# Reading a minibinder interface on malonic semialdehyde reductase

The surface this binder covers is a mostly nonpolar stretch of malonic semialdehyde reductase from Streptomyces aurantiogriseus. Helices form much of it, with strands and loops alongside and a few polar side chains among the hydrophobic ones. The binder is a 63-residue helical miniprotein that lays its first helix along this stretch.

Target sequence: MLFVRTREGKERLVRHLDEGNRAKTLSAPAVAILAYDVDFHEQMPTVFPARGEMLRAAFADQTEKRESLAVYNSALQTGVFLLAVRAAGLAAGPMAGFDRAGVDGEFFSGTSWRSHLVVNIGHPGADPWFPRLPRVPVEDAIAYA

Starting binder: NSNEYLSFFAIQLHKFFKITVKALREIFGEDDDEETEKIIEKAKKIFAGLSGGDYEEYKDLFE

Co-folded model of the target and the binder:
């Protein structure tokens, strides 16, 4: 992931965002660009010594499988990231409305990283509560087999 | 078998959580290292549970 915390960095970022996401991103104290690594297999011998060399070799010619798995794992990491923001006492504003090719060209040129989410990070607002919104009944959200 | 992969997966998620909390607290000037380690330690038990084993058996893999 990449943290963008300077005014210059945010100005470089916002020109690749959908218009409705630009002003709030410029005003955010910090911004994170969440990315996945399509070449994650190159790290496997280091991070998983028991099976890492085997896994690197198994994925070496598996470009589409690596991309699919990296995207799937990025969703798990996004969930962990958002929980970590809350655990640090902060608020997160995730945004999907941006030009991926634009952000990747701006911040990840010449790397195997691909952006998938932009997250504004700041202190919680003065009034963090809204009226309780309607939600899916439990019987529509959970099934049993 | 699958226990080795589950332990690896749980360790990686906890490491990602840990580095994220530390980075955010540093960026925002929350420099109470004792509180930061308390947050990380509380989360470690949750991620250790994902490995499918006793926390005491696996806790050293998360440090």

Every structure and every effect on binding here is computed by a structure prediction model, and none is measured. Each mutant is built on and compared with the template, meaning the best design up to that point. The changes, all in the binder, come in groups, so the part played by any one of them is an inference.

## Y5→F + F9→Y + E30→K

Predicted affinity is higher, and this mutant becomes the template. Binder F5 keeps the tyrosine's contacts with target F48 and R51 and also reaches L55. Binder Y9 still lies against target L76, while its new hydroxyl allows a hydrogen bond to N73. In effect, a hydroxyl leaves a largely greasy spot and appears beside a polar partner, which plausibly helps. Binder L13 also picks up target L76, and loop residue 30 only grazes the target before and after.

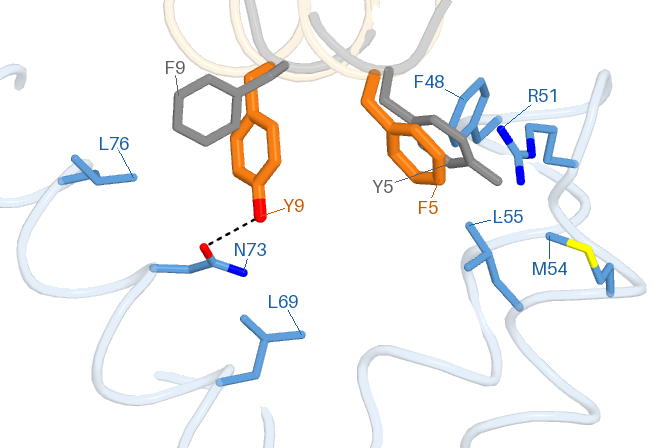
Y5→F and F9→Y near target F48, R51, L55, N73 and L76, with old side chains in gray, new ones in orange and target residues in blue. These views use one predicted model apiece and draw its polar contacts as dashes; the text goes by what most predictions agree on, which may be fewer bonds.

## F5→I + F28→L + I39→L

This mutant has lower predicted affinity, so the template stays. Binder F28 sits in a pocket made of target P29, A30, L90, I121, G122 and H123, and leucine reaches only P29 and L90. Binder I5 gives up target R51 and L55 and hardly meets F48, while L39 touches target A87 just as isoleucine does. The likely cost is replacing broad rings with smaller side chains.

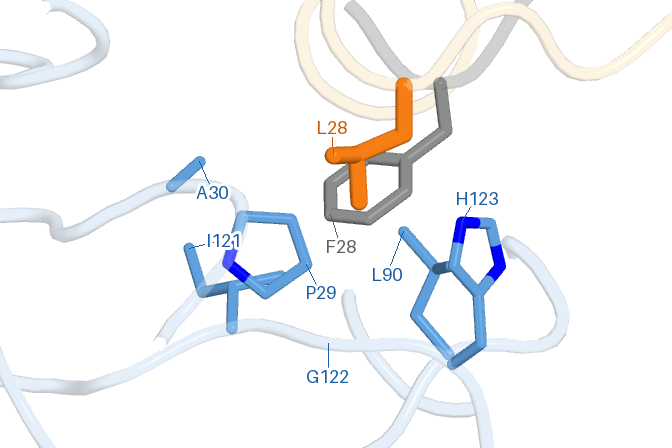
F28→L with target P29, A30, L90, I121, G122 and H123.

## S7→V + F17→W + A43→G

Here predicted affinity is higher, and all three changes go into the template. Binder W17 covers target V80, A84 and A87, as phenylalanine does, and extends to L83. Small alanines on a target helix leave room for a large ring, so the indole is a reasonable explanation, although binder L13 loses target V80. Binder positions 7 and 43 have no lasting contact with the target, and any effect from them is probably indirect.

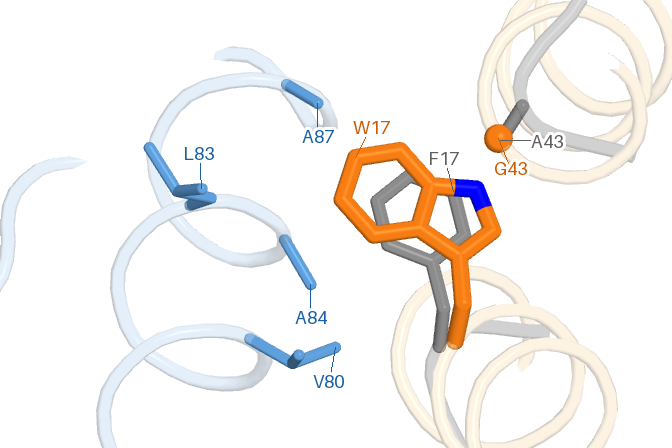
F17→W and A43→G with target V80, L83, A84 and A87.

## W17→F + R25→F + S51→A

The model predicts lower affinity, and the mutant is dropped. Going back to phenylalanine at binder position 17 gives up target L83. Binder R25, near the end of the first helix, donates a hydrogen bond to the backbone of target A88, whereas F25 can only rest against that residue. Binder K30 picks up a bond to that backbone but leaves target L90. Binder position 51 stays clear of the target.

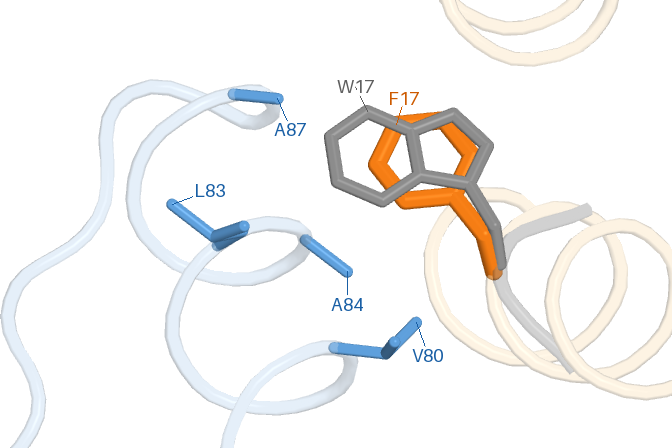
W17→F with target V80, L83, A84 and A87.

## L13→F + F16→M + F28→N

Predicted affinity is lower with this set, which is not kept. Binder N28 is small and polar, and it merely skims target L90 and H123 at the pocket that phenylalanine fills. Nearby, binder R25 loses its hold on target A88. Binder F13 adds target V80 to its L76 contact, while M16 keeps target Q77, V80 and F81 but loses M1. The vacated pocket is the most obvious suspect.

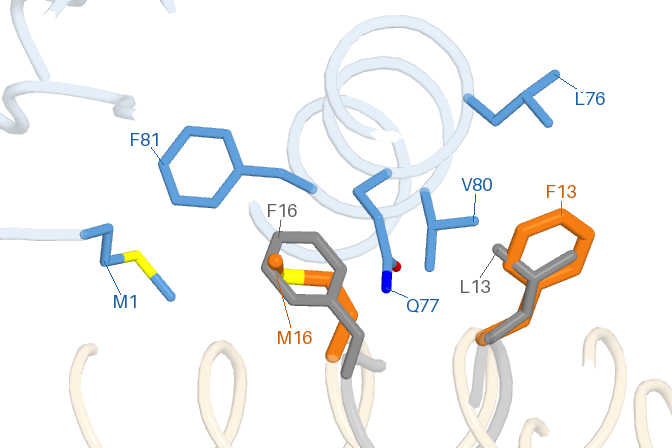
F16→M and L13→F with target M1, L76, Q77, V80 and F81.

## A23→T + R25→F

The pair gives lower predicted affinity, leaving the template as it is. Binder T23 touches target F3 as alanine does, but brings a polar, branched side chain that is less suited to a helix. Binder F25 again cannot bond to the backbone of target A88, though K30 does so instead. Binder L13, T20 and L24 lose target L76, M1 and A88 respectively, suggesting a small shift of the helix.

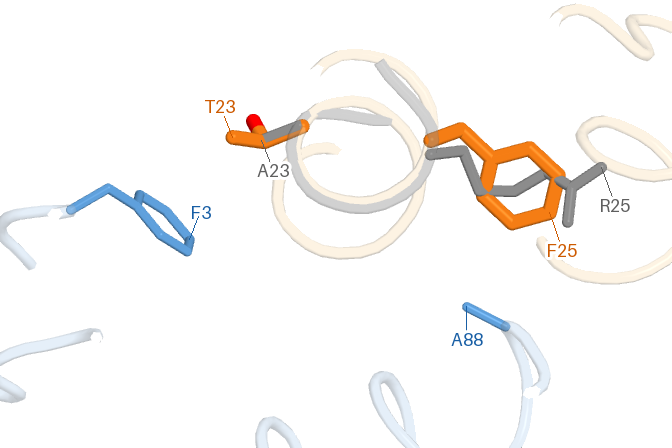
R25→F and A23→T with target F3 and A88.

## R25→N + I27→S + F28→L

Predicted affinity is far lower, and none of these changes is carried on. Binder N25 no longer holds target A88. Binder S27 gains a hydrogen bond to target R5 but gives up isoleucine's nonpolar contact with F3. Binder L28 keeps most of the pocket this time, missing only target H123. Binder L13, V21 and L24 also lose contacts, so shrinking these neighbors together seems to loosen more than the helix tip.

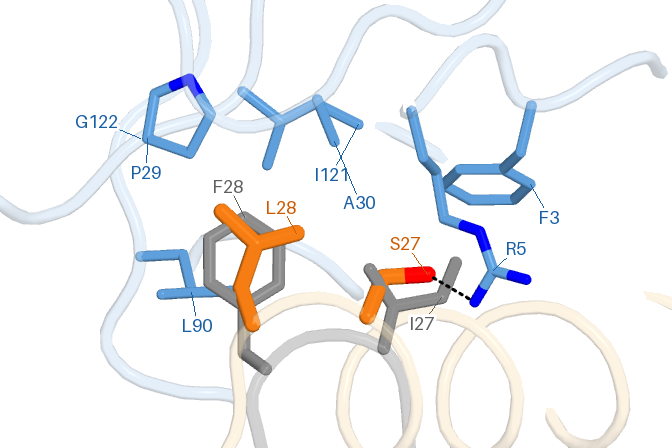
F28→L and I27→S with target F3, R5, P29, A30, L90, I121 and G122.

## A10→M + F16→V

With these two, predicted affinity is higher, and the mutant takes over as template. Binder V16 still touches target Q77, V80 and F81 but not M1, and binder M10 has no stable target contact. Binder L13 now reaches target Q77 and V80, while T20 loses target M1 and L24 loses target A88. A smaller residue at 16 may let the middle of the helix settle closer, but the contacts do not clearly explain the gain.

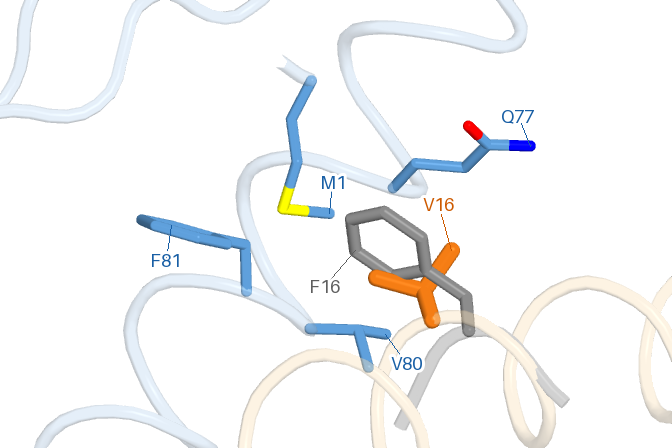
F16→V with target M1, Q77, V80 and F81.

## G49→E + S51→A + L61→E

Predicted affinity is essentially unchanged, so the template is retained. These positions lie in the binder's second and third helices, and neither the old nor the new residues engage the target. That probably explains why two added negative charges make so little difference.

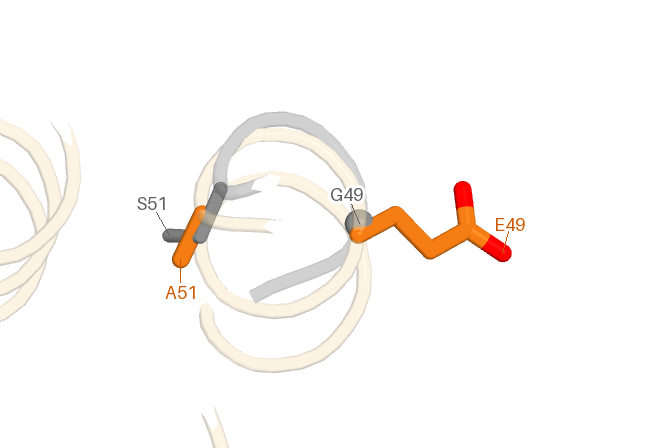
G49→E and S51→A, with no target residue close enough to draw.

## W17→F + A23→T + R25→F

Far lower predicted affinity rules this mutant out. The model cannot place it on the target with confidence, so there are no new contacts to read. In the template, binder W17 spans target V80, L83, A84 and A87, binder A23 meets target F3, and binder R25 bonds to the backbone of target A88. Disturbing all of these together may be more than the interface tolerates.

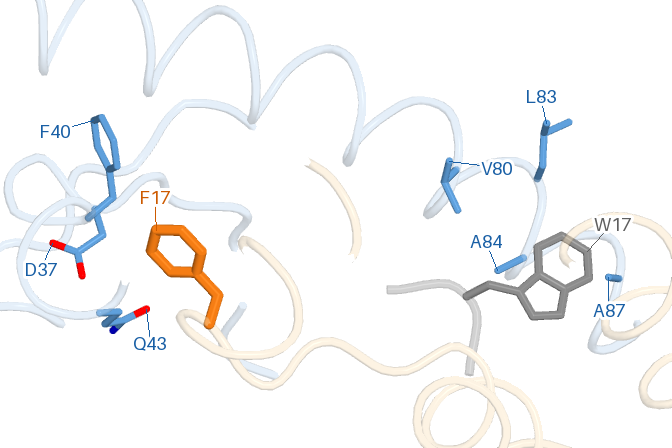
W17→F, with the mutant laid onto the template's pose, near target V80, L83, A84 and A87.

## Q12→S + A23→L + K30→W

The prediction is for much lower affinity, and the template stands. Binder L23 still touches target F3, but binder I27 no longer does, which suggests that the larger residue crowds its neighbor out. Binder W30 adds target G89 to the L90 contact, and S12 loses glutamine's faint touch on target V47 and Q77. These modest differences do not account well for so large a drop.

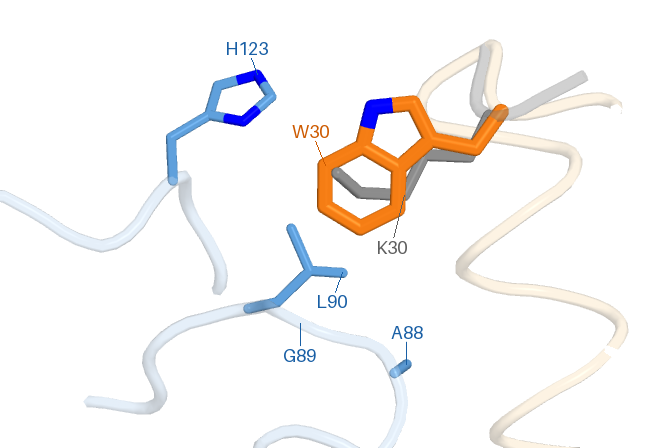
K30→W with target A88, G89, L90 and H123.

## G53→L + Y58→N

Predicted affinity stays about level, and the changes are not adopted. Binder position 53 is in a loop and 58 is in the third helix, both without steady target contact before or after. Such changes could still matter for folding, which this comparison does not establish.

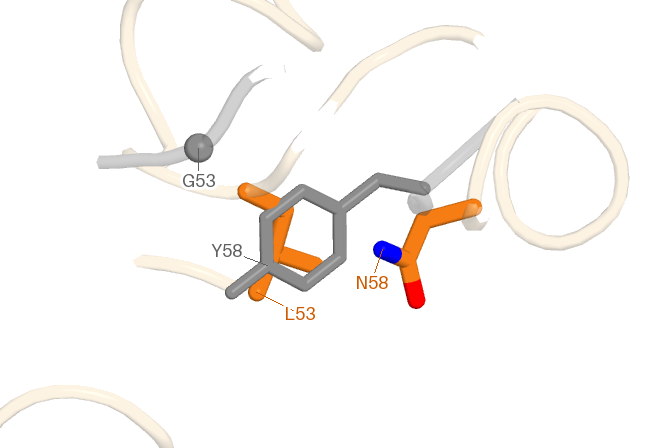
G53→L and Y58→N, with no target residue near enough to show.

## N1→R + R25→Q + I27→T

This combination comes out lower in predicted affinity and is set aside. Binder Q25 loses both the hydrogen bond and the packing against target A88. Binder T27, like serine earlier, bonds to target R5 but leaves F3, and binder L24 leaves F3 as well. A polar contact at the rim seems a poor trade for covering that ring. Binder R1 loses only a faint contact with target R51.

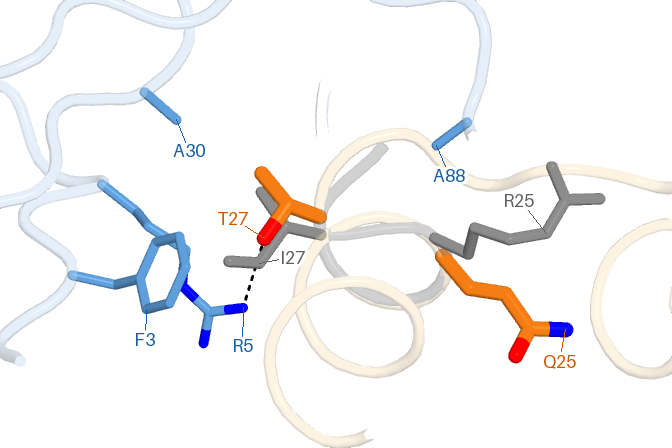
I27→T and R25→Q with target F3, R5, A30 and A88.

## Y9→F + L13→F + I27→K

Affinity is predicted to be lower, so the template carries on. Without its hydroxyl, binder F9 cannot hydrogen bond to target N73, and it also leaves L76. Binder K27 loses target F3 and R5, perhaps because its charge is unwelcome beside an arginine. Binder F13 touches the same target residues as leucine (L76, Q77 and V80), which points toward the other two changes.

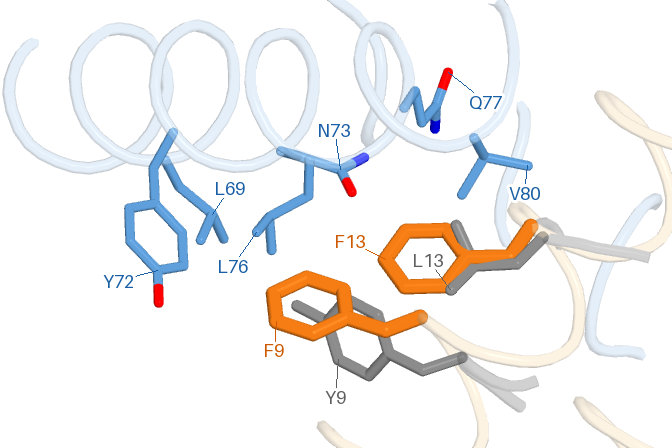
L13→F and Y9→F with target L69, Y72, N73, L76, Q77 and V80.

## E4→Q + F8→Y + L13→Y

There is little change in predicted affinity, and the template is kept. Binder Q4 loses the salt bridge to target R51 but still lies against F48 and R51. Binder Y8 retains target M44, V47 and F48. Binder Y13 retains target L76, Q77 and V80, although binder Y9 loses L76. Unless opposing effects cancel, the salt bridge is dispensable and both tyrosines are tolerated.

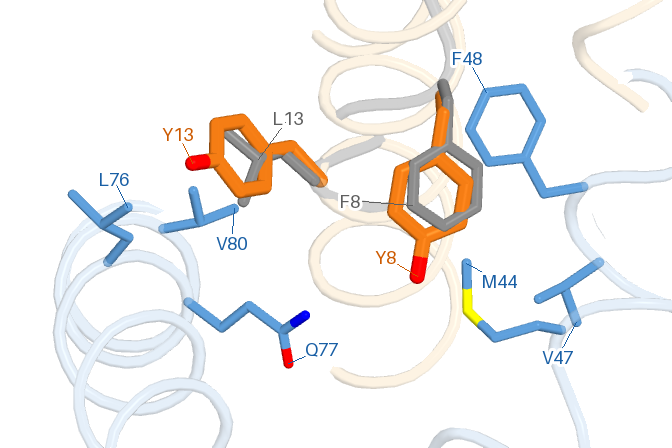
L13→Y and F8→Y with target M44, V47, F48, L76, Q77 and V80.

## R25→M + F28→L + I39→L

Lower predicted affinity keeps this mutant from replacing the template. Binder M25 is long enough to touch target A88, but its side chain has no donor for the backbone hydrogen bond. Binder L28 holds target P29, L90 and I121 while losing A30, G122 and H123, and binder L39 keeps target A87. Hydrophobic character alone appears insufficient at 25 and 28.

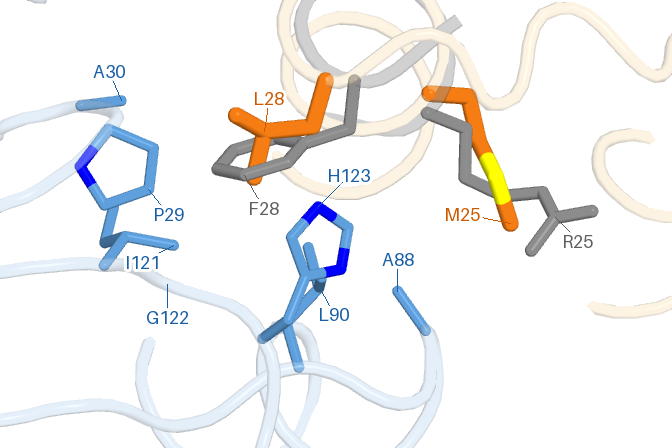
F28→L and R25→M with target P29, A30, A88, L90, I121, G122 and H123.

## Y9→L + R25→V + F28→L

Predicted affinity is much lower, and the mutant is discarded. Binder L9 keeps target L76 but loses N73 and its hydrogen bond. Binder V25 falls short of target A88, though K30 bonds to that backbone, and binder L28 reaches only target P29 and L90. Binder F8, V21 and L24 lose contacts too. Weakening both ends of the helix at once plausibly explains the size of the drop.

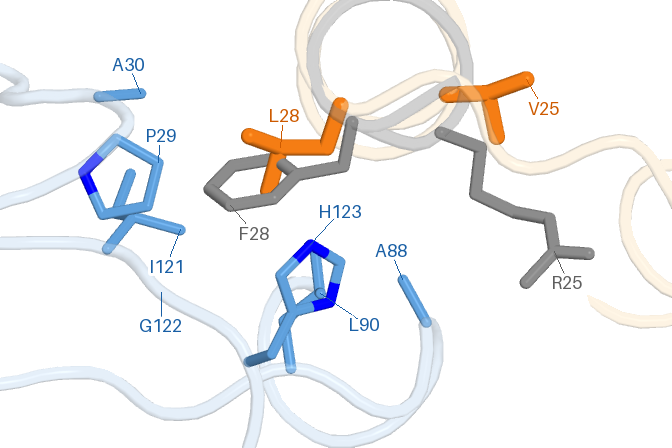
F28→L and R25→V with target P29, A30, A88, L90, I121, G122 and H123.

## E4→L + Q12→I + K30→Y

For this mutant, predicted affinity is lower, and the template holds. Binder L4 trades the salt bridge for nonpolar contact with target F48, R51 and M54, and binder I12 sits against target V47 and Q77. However, binder F5 moves from target F48 to F59, and binder Y9 loses target L76 and the bond to N73. Binder Y30 only brushes the target around L90. The added hydrophobic contacts seem to come at the expense of existing ones.

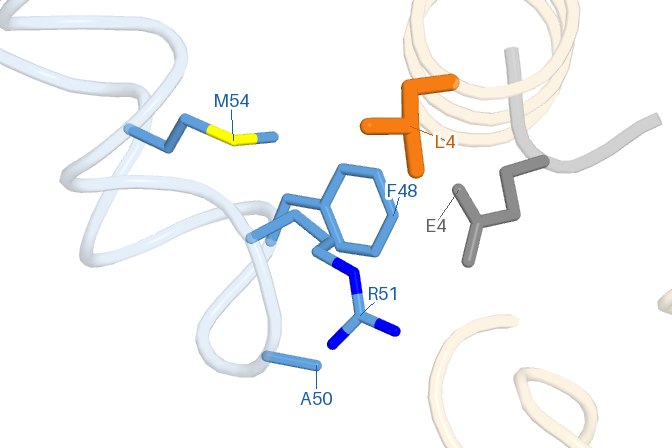
E4→L with target F48, A50, R51 and M54.

## What the predictions favor on this target

The best design is the template formed by A10→M + F16→V, which also carries Y5→F + F9→Y + E30→K and S7→V + F17→W + A43→G. Its predicted affinity is far higher than that of the starting binder, and its interface is modelled with confidence.

Final binder: NSNEFLVFYMIQLHKVWKITVKALREIFGKDDDEETEKIIEKGKKIFAGLSGGDYEEYKDLFE

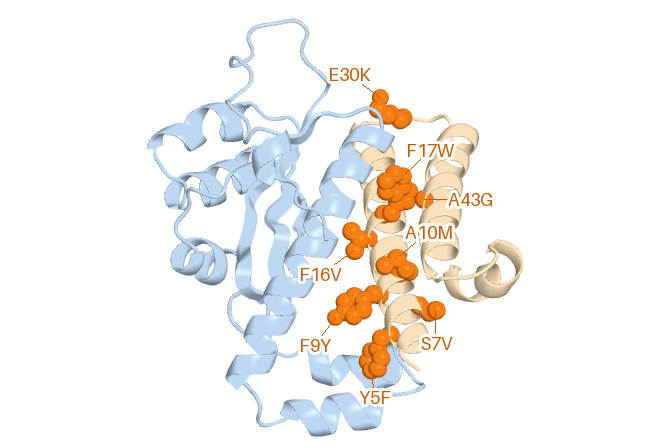
The final complex, with the target in pale blue, the binder in pale orange and side chains that differ from the start as orange spheres.

The predictions favor one long helix with well-placed aromatic rings, bearing in mind that no change is tested alone. Near its start, binder F5 and F8 cover the patch around target F48, and binder Y9 offers a hydroxyl to target N73. In the middle, binder W17 spreads over target V80, L83, A84 and A87, while valine suffices at binder position 16 and either leucine or tyrosine fits at 13.

At the far end, the favored arrangement is a small binder A23 and nonpolar L24 and I27 around target F3, with binder F28 filling the pocket by target P29, L90 and I121. Binder R25 supplies a long hydrogen bond donor for the backbone of target A88. Every mutant that replaces A23, R25, I27 or F28 has lower predicted affinity.

The things to avoid in the binder are smaller side chains at 5, 17 or 28, loss of the donor at 9 or 25, polar residues at 27, and added bulk at 23 or an aromatic ring at 30. Binder positions 49, 51, 53, 58 and 61 make no steady target contact in the favored design and look the most open to variation.